Side-chain edits in a nanobody directed at a HicA-family toxin

The site on this target, a HicA-family addiction module toxin from a candidate-phylum bacterium, poses a problem of mixed chemistry. Aromatic and aliphatic side chains lie among histidines, acidic groups and many arginines and lysines, so a binder has to cover nonpolar surface while accommodating the charges around it. The binder is a nanobody (VHH), with both chains numbered sequentially rather than by an antibody scheme. All structures and binding effects are evaluated by computer modelling, not by measurement.

Target sequence: MPRITPIHWRKLLKVLEMEGAIVVGQTGDHIELKKPGAIRRLVVPRYKNIPVFIIENNLKTAGISRQRYFELLRKV

Starting nanobody sequence: DVQLVESGGGSVQAGGSLRLSCAASGKNFRIRDMGWFRQAPGKEREGVAAGFYRAGIAYYADSVKGRFTVSLDNAENTVYLQMNSLKPEDTALYYCAAWVGKPDDDDDDPEIAYWGQGTQVTVSS

A model of the two together, with the target as the first chain:
């Protein structure tokens, strides 16, 4: 299974939106999303290269598996 | 210029605690988004924690979640990494880093622009 690597914030945002997250606001350089069923809001920092652990935190909160992430990433 | 200086590293037995500091200095520099990274010998540098203080959120690597906490002292322009329940696998050189965007360009995305020199943390069994 491939490694998760840093990605541009627009790609992570699109992955989350494709899995039902909805942008609800922005605080400075951070985009906030809600997803029905998630235990807390998702926050995507507008970084050119989002560190892997931040990607992983967002995926866990959104309930997106590693396999599903790579399927979605091919479509962004 | 902005300088980031880590301190607070050292040697500790497993189960112990350490508090790392990252003091930021420079004309008109204010801490916004700050991250902690670490690198063990022979391994790639990995992210440990990040504080997004304007958004009021912090992210942690799974390996440290529940044991490490970031905080900001705005008056001292200093961020902290509180490390509890330390394990031998936490042994590494720890760096702080700051994300900045370019001035006067609302479309320019932030990038890590500043790194500290690092502070060594050694955890023995």
């Amino acid at each position: 299974m491939p490694r998760i690597t840093p990605i541009h914030w627009r790609k992570l945002l699109k992955v989350l939106e494709m899995e039902g997250a909805i942008v609800v606001g922005q605080t400075g350089d951070h985009i906030e999303l809600k997803k029905p069923g998630a235990i807390r809001r998702l926050v995507v920092p507008r970084y050119k290269n989002i560190p892997v652990f931040i990607i992983e935190n967002n995926l866990k909160t959104a309930g997106i598996s590693r396999q599903r992430y790579f399927e979605l990433l091919r479509k962004v | 210029d902005v300088q980031l200086v880590e301190s607070g590293g050292g040697s500790v037995q497993a189960g112990g605690s350490l508090r790392l500091s990252c003091a930021a200095s420079g004309k008109n520099f204010r801490i916004r988004d700050m991250g902690w990274f670490r690198q063990a010998p022979g391994k790639e540098r990995e992210g440990v924690a990040a504080g997004f203080y304007r958004a009021g959120i912090a992210y942690y690597a799974d390996s440290v979640k529940g044991r490490f906490t970031v905080s900001l002292d705005n008056a001292e322009n200093t961020v902290y990494l509180q490390m509890n329940s330390l394990k031998p696998e936490d042994t590494a050189l720890y760096y702080c880093a700051a994300w900045v965007g370019k001035p006067d360009d609302d479309d320019d995305d932030p990038e890590i622009a500043y790194w500290g020199q690092g502070t060594q943390v050694t955890v023995s069994s």

In the starting model, the nanobody's CDR2 loop lies against the target's His30, Val43, Pro45, Tyr47, Phe53 and Ile54. CDR1 meets the target's Asp29, His30 and Tyr47, while CDR3 reaches from Tyr47 and Pro51 to His8, Trp9, Arg46 and Lys48. Each candidate is made by editing the current lead, initially this starting design, and is compared with it.

Candidate 1 combines p.Phe52Leu and p.Ile57Val in CDR2, which together are predicted to strengthen the association with the target. Leu52 keeps the phenylalanine's contacts with the target's His30 and Pro45 but gives up Tyr47 and Ile54, while Val57 rests on the target's Val43 as isoleucine does. Elsewhere, the binder's Arg32, Ala55 and Glu111 gain contacts with the target's Asp29, Val43 and Lys48, respectively. The smaller side chains may let the loops settle differently, but neither edit can be credited alone. This candidate becomes the current lead.

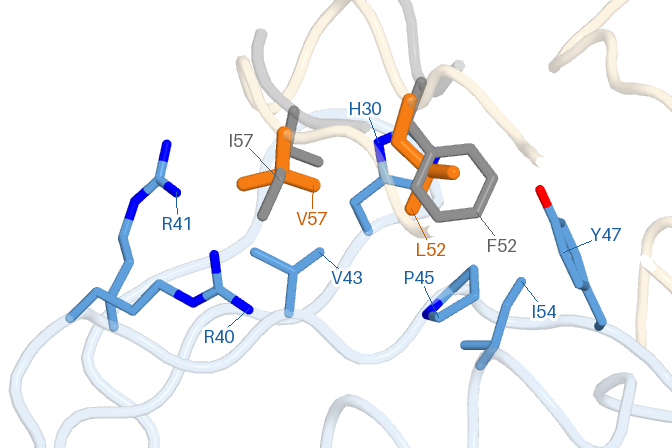
Edits p.Phe52Leu and p.Ile57Val near the target's His30, Val43, Pro45, Tyr47 and Ile54, with old side chains in gray, new ones in orange and target residues in blue. The close-ups each come from a single predicted structure, whose polar contacts are dashed; the description keeps to bonds found in a majority of the models.

Once p.Trp99Ile is made in CDR3 for candidate 2, the predicted interaction is severely undermined. Tryptophan spans the target's Tyr47 and Pro51, whereas isoleucine reaches only Tyr47. The binder also loses the contact of Ala55 with the target's Val43, and Asp109 loses its contact with Trp9 and its salt bridge to Arg46. Nonpolar character alone seems unable to replace the broad indole ring, and Trp99 is retained.

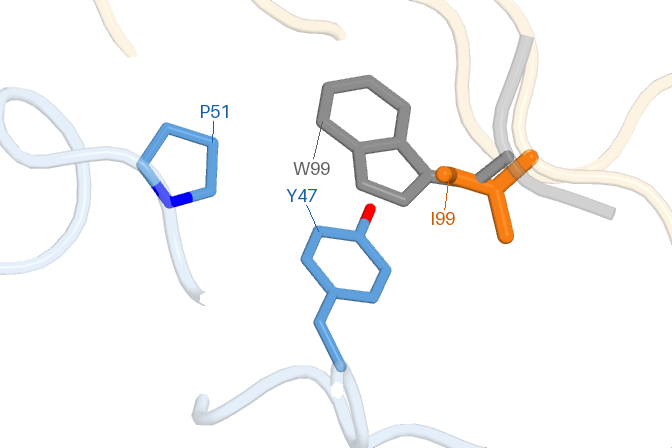
Edit p.Trp99Ile beside the target's Tyr47 and Pro51.

The modelled grip of candidate 3, the p.Trp99Arg variant, loosens. Arginine likewise touches the target's Tyr47 but misses Pro51, and the binder's Asp33 and Leu52 lose their hydrogen bond and packing, respectively, with the target's His30. A long, flexible, charged side chain appears to be a poor substitute for a flat ring here, and the edit is dropped.

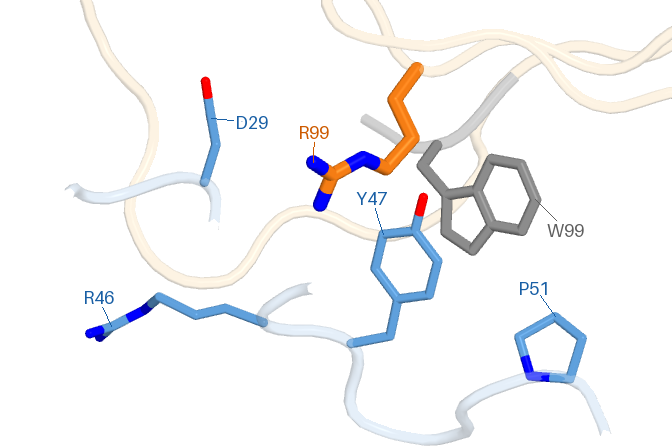
Edit p.Trp99Arg with the target's Asp29, Arg46, Tyr47 and Pro51.

Relative to the current lead, p.Asp107Tyr in candidate 4 leaves the predicted association essentially unaltered. The aspartate in CDR3 only grazes the target's Arg46, and the tyrosine variant forms a backbone hydrogen bond to it. However, the binder's Asp109 loses its salt bridge to Arg46 and its contact with the target's Trp9. Gain and loss may cancel, and the edit is not adopted.

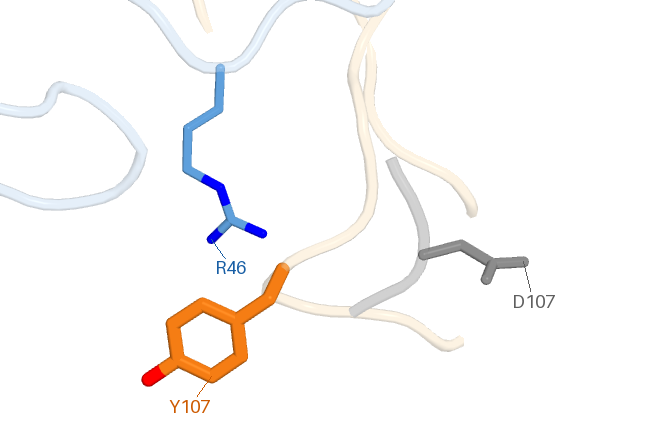
Edit p.Asp107Tyr near the target's Arg46, with the old binder superimposed on the new pose.

With p.Gly56Tyr made in CDR2 for candidate 5, the computed interaction is preserved at about the level of the current lead. Glycine lies just within reach of the target's Arg41, and tyrosine finds no consistent partner. The added ring appears to be tolerated without contributing, so Gly56 stays.

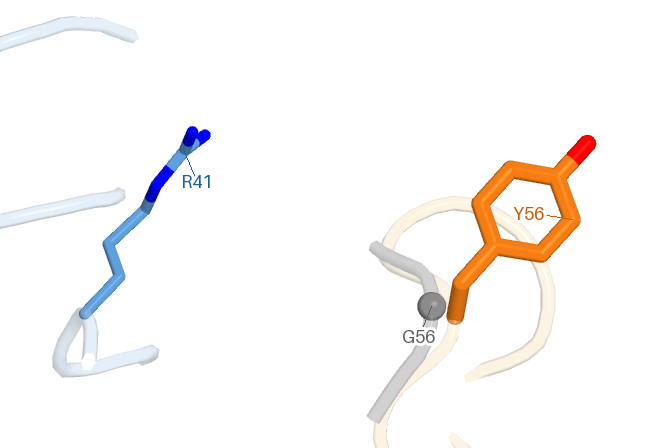
Edit p.Gly56Tyr near the target's Arg41.

The grip of candidate 6, the p.Asp33Glu variant, is predicted to loosen. In CDR1, Asp33 hydrogen-bonds to the target's His30 and Tyr47. Glutamate keeps its bond and packing with Tyr47, and remains near the similarly charged Asp29, but loses the bond to His30. The binder's Arg32 and Ala55 also lose packing against the target's Asp29 and Val43. Since the charge is unchanged, the extra methylene probably misplaces the carboxylate. Asp33 is kept.

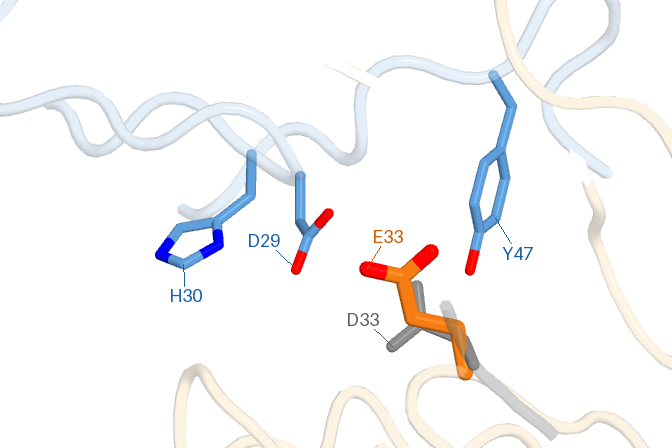
Edit p.Asp33Glu with the target's Asp29, His30 and Tyr47.

Candidate 7 pairs p.Arg54His with p.Trp99Val, which greatly weaken the predicted association relative to the current lead. In CDR2, Arg54 forms a salt bridge with the target's Asp29, whereas histidine only brushes Thr27 and His30. Val99 touches the target's Tyr47 but not Pro51, like the other replacements for tryptophan, and the binder's Asp109 loses its salt bridge to Arg46. The cost cannot be divided between the edits, and neither is carried forward.

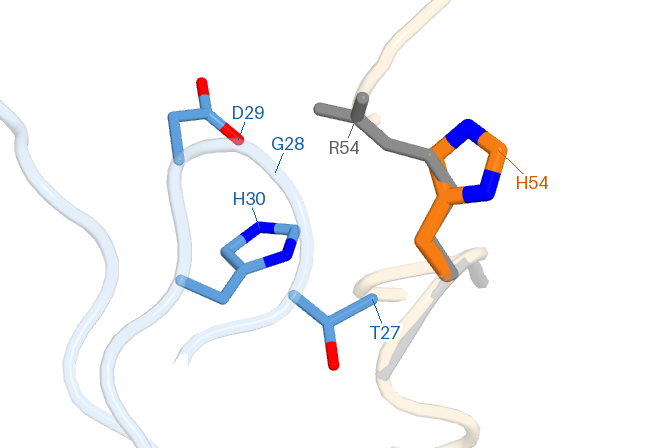
Edit p.Arg54His with the target's Thr27, Gly28, Asp29 and His30.

Once p.Asp109Glu is made in CDR3 for candidate 8, the modelled interaction is strengthened. Glutamate preserves the hydrogen bonds to the target's His8 and Trp9 and the packing against Trp9 and Lys48. It also lies against His8 and switches its salt bridge from the target's Arg46 to Arg10. The longer reach seems to suit this basic patch, even though the binder's Asp108 moves near the target's acidic Asp29 and Arg32 loses packing there. This candidate becomes the current lead.

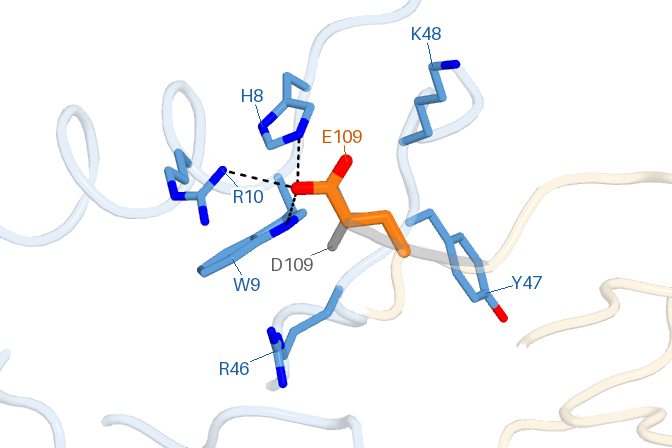
Edit p.Asp109Glu among the target's His8, Trp9, Arg10, Arg46 and Lys48.

The predicted grip of candidate 9, the p.Lys102Arg variant, neither tightens nor loosens appreciably. Neither side chain at this CDR3 position holds a lasting contact with the target, so exchanging one positive group for another probably matters little. Lys102 stays.

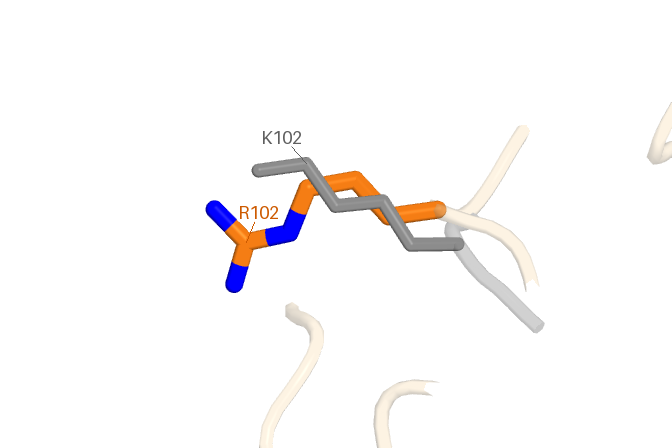
Edit p.Lys102Arg, with no target residue close enough to be drawn.

Relative to the current lead, p.Arg54Pro in candidate 10 is predicted to weaken the association. Proline exchanges the salt bridge to the target's Asp29 for a contact with Thr27, and the neighboring binder residue Ala55 loses a backbone hydrogen bond to the target's Arg41. The missing charge and a more constrained backbone may both contribute. The edit is dropped.

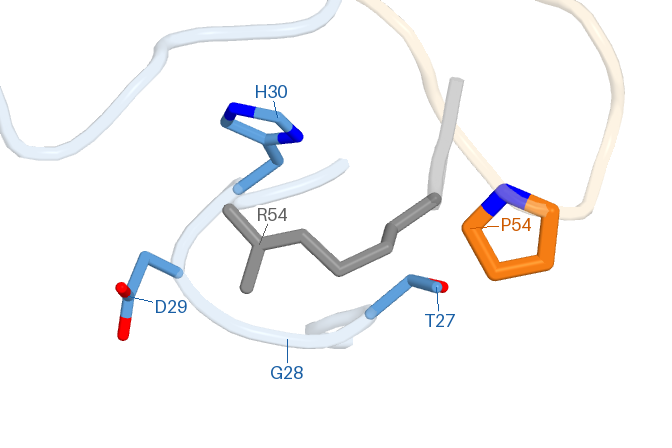
Edit p.Arg54Pro with the target's Thr27, Gly28, Asp29 and His30.

When p.Glu109His is made for candidate 11, the computed interaction is undermined. Histidine retains the hydrogen bond to the target's Trp9 and the packing against Trp9 and Lys48, but loses His8 and the salt bridge to Arg10. This suggests that the patch prefers a carboxylate to a largely neutral ring, and Glu109 is retained.

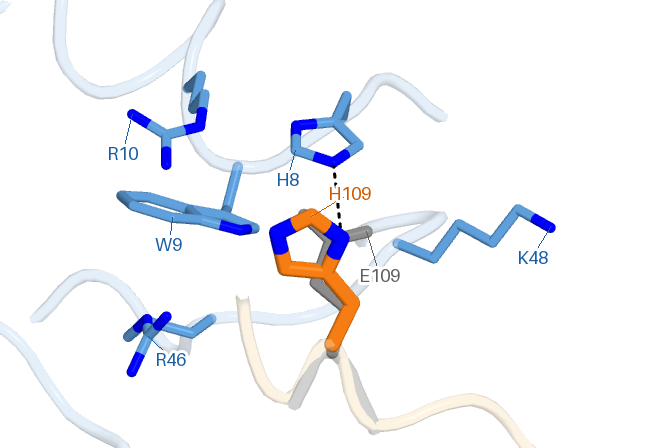
Edit p.Glu109His among the target's His8, Trp9, Arg10, Arg46 and Lys48.

The modelled grip of candidate 12, the p.Leu52His variant, loosens. Histidine adds a hydrogen bond to the target's His30 but loses leucine's contact with Pro45. Although the binder gains some packing nearby, Arg54 loses its salt bridge to the target's Asp29 and Ala55 its backbone bond to Arg41. A polar bond seems not to repay the lost nonpolar cover and the disturbance to CDR2, so the edit is not kept.

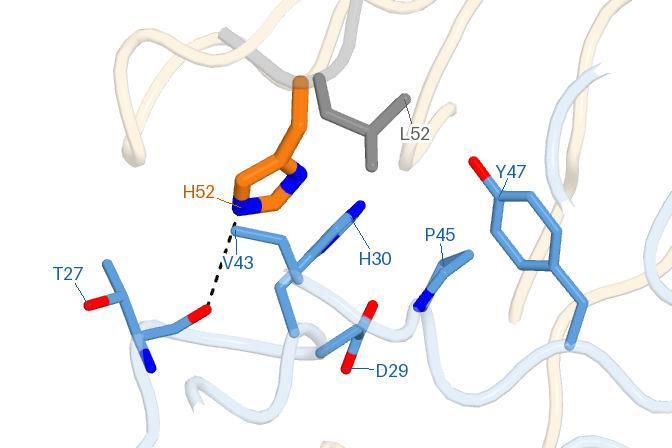
Edit p.Leu52His with the target's Asp29, His30, Val43, Pro45 and Tyr47.

Compared with the current lead, p.Glu111Gly in candidate 13 weakens the predicted association. Glu111 in CDR3 lies against the target's Lys48, which glycine scarcely reaches, and the binder's Glu109 loses its hydrogen bond to the target's Trp9. Removing the side chain probably costs both direct contact and some order in the loop. Glu111 stays.

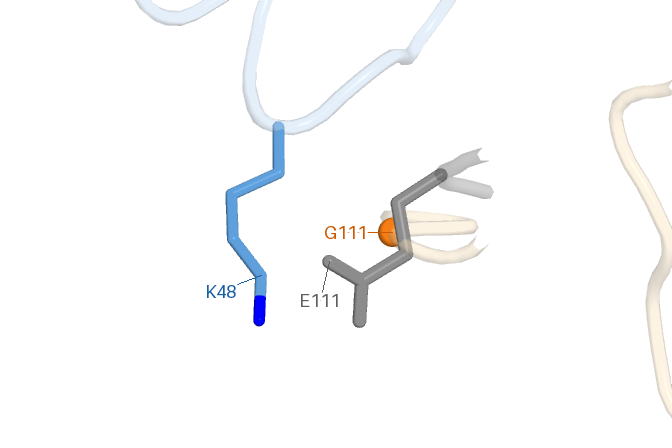
Edit p.Glu111Gly beside the target's Lys48.

Once p.Ala50Ile is made in CDR2 for candidate 14, the interaction is predicted to be strengthened. Alanine touches only the target's Phe53, while isoleucine also reaches Tyr47 and Ile54, apparently filling spare room on a hydrophobic surface. The binder's Phe37 and Tyr59 lose contact with Phe53, but Leu52, Arg54 and Ala55 gain contacts with the target's Val43, Thr27 and Glu32, respectively. This candidate becomes the current lead.

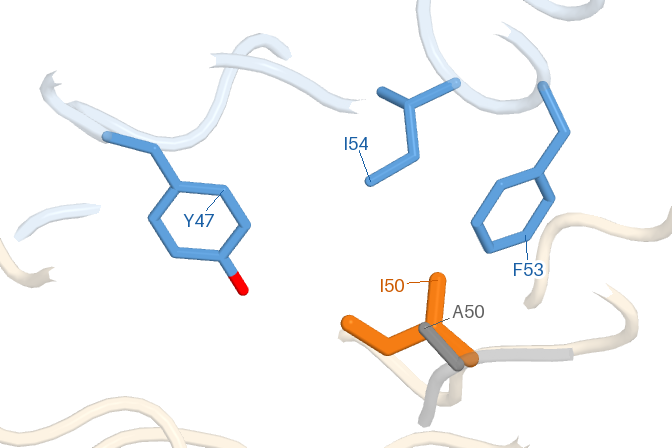
Edit p.Ala50Ile against the target's Tyr47, Phe53 and Ile54.

The computed grip of candidate 15, the p.Leu52Arg variant, loosens. Arginine forms a salt bridge and a hydrogen bond with the target's Asp29 but abandons leucine's contacts with His30, Val43 and Pro45. Despite some new packing elsewhere, the binder's Asp33 loses its bond to His30 and Ile50 its contact with the target's Tyr47. As with histidine, new polar contacts appear to be worth less than the packing they displace, and the edit is dropped.

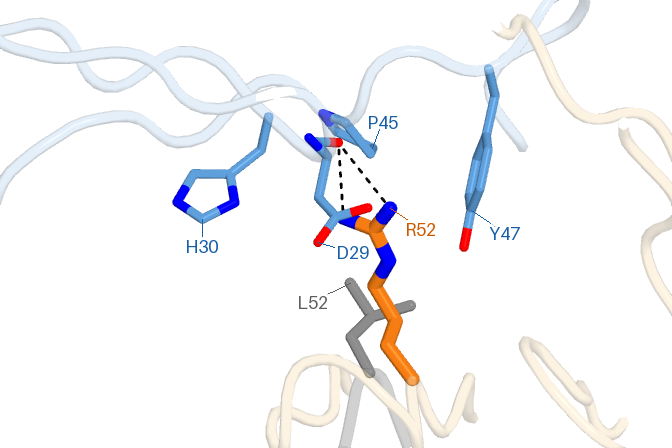
Edit p.Leu52Arg with the target's Asp29, His30, Pro45 and Tyr47, the old binder being superimposed on the new pose.

Relative to the current lead, p.Leu52Phe in candidate 16 strengthens the predicted association. Phenylalanine meets the same target residues as leucine, His30, Val43 and Pro45, perhaps covering them more fully. The binder's Phe37 regains the target's Phe53, and Ala58 and Tyr59 engage Arg40, while Ala55 leaves His30 and Val43. The edit restores the starting residue and is kept. The gain in candidate 1 may therefore have come from Val57, or the preference at position 52 may depend on the edits made since.

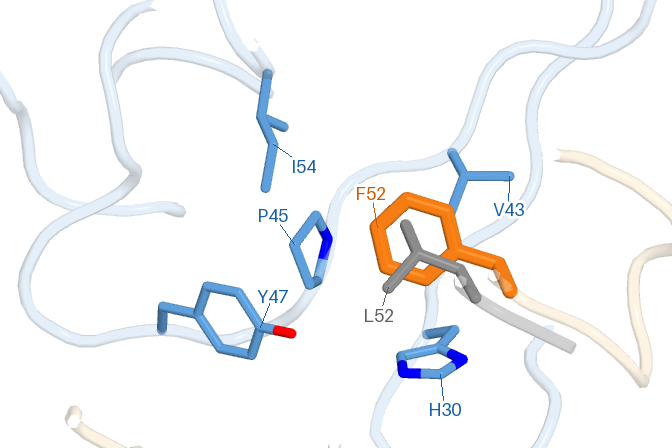
Edit p.Leu52Phe with the target's His30, Val43, Pro45, Tyr47 and Ile54.

Candidate 16 is the best design overall. It differs from the start by p.Ala50Ile, p.Ile57Val and p.Asp109Glu, and is predicted to bind far better, with a confidently modelled interface.

Final nanobody sequence: DVQLVESGGGSVQAGGSLRLSCAASGKNFRIRDMGWFRQAPGKEREGVAIGFYRAGVAYYADSVKGRFTVSLDNAENTVYLQMNSLKPEDTALYYCAAWVGKPDDDDDEPEIAYWGQGTQVTVSS

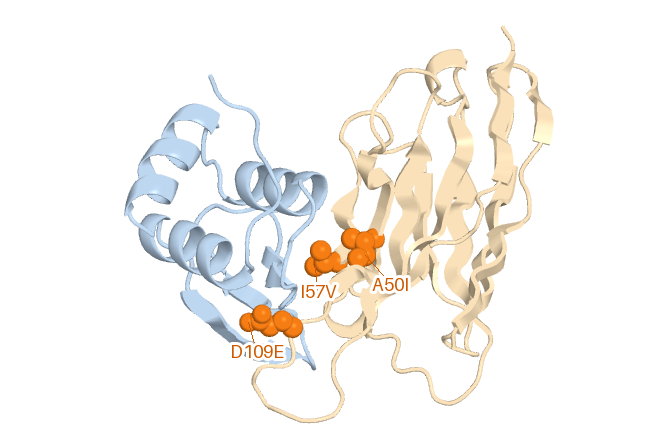
The whole final complex, with the target in pale blue, the binder in pale orange and side chains that differ from the start as orange spheres.

The predictions favor a binder that covers the target's nonpolar surface with well-fitted hydrophobic side chains. These are isoleucine at position 50 against Tyr47, Phe53 and Ile54, phenylalanine at 52 against His30, Val43 and Pro45, and tryptophan at 99 across Tyr47 and Pro51. The binder's Val57 and Tyr59 extend this cover around the target's Val43, although Val57 is not tested alone and Tyr59 is never edited. Among the polar positions, the models prefer a short aspartate at 33 for the target's His30 and Tyr47, a longer glutamate at 109 for the patch around His8 and Trp9, and glutamate at 111 beside Lys48. Arginine is favored over proline at 54, though in the final model it rests on the target's Thr27 rather than bridging to Asp29. The edits tried at binder positions 56, 102 and 107 make little predicted difference. The predictions argue against replacing Trp99 with an aliphatic or charged residue, lengthening Asp33, removing the acidic side chains at 109 and 111, and trading nonpolar packing at 52 for a hydrogen bond or salt bridge.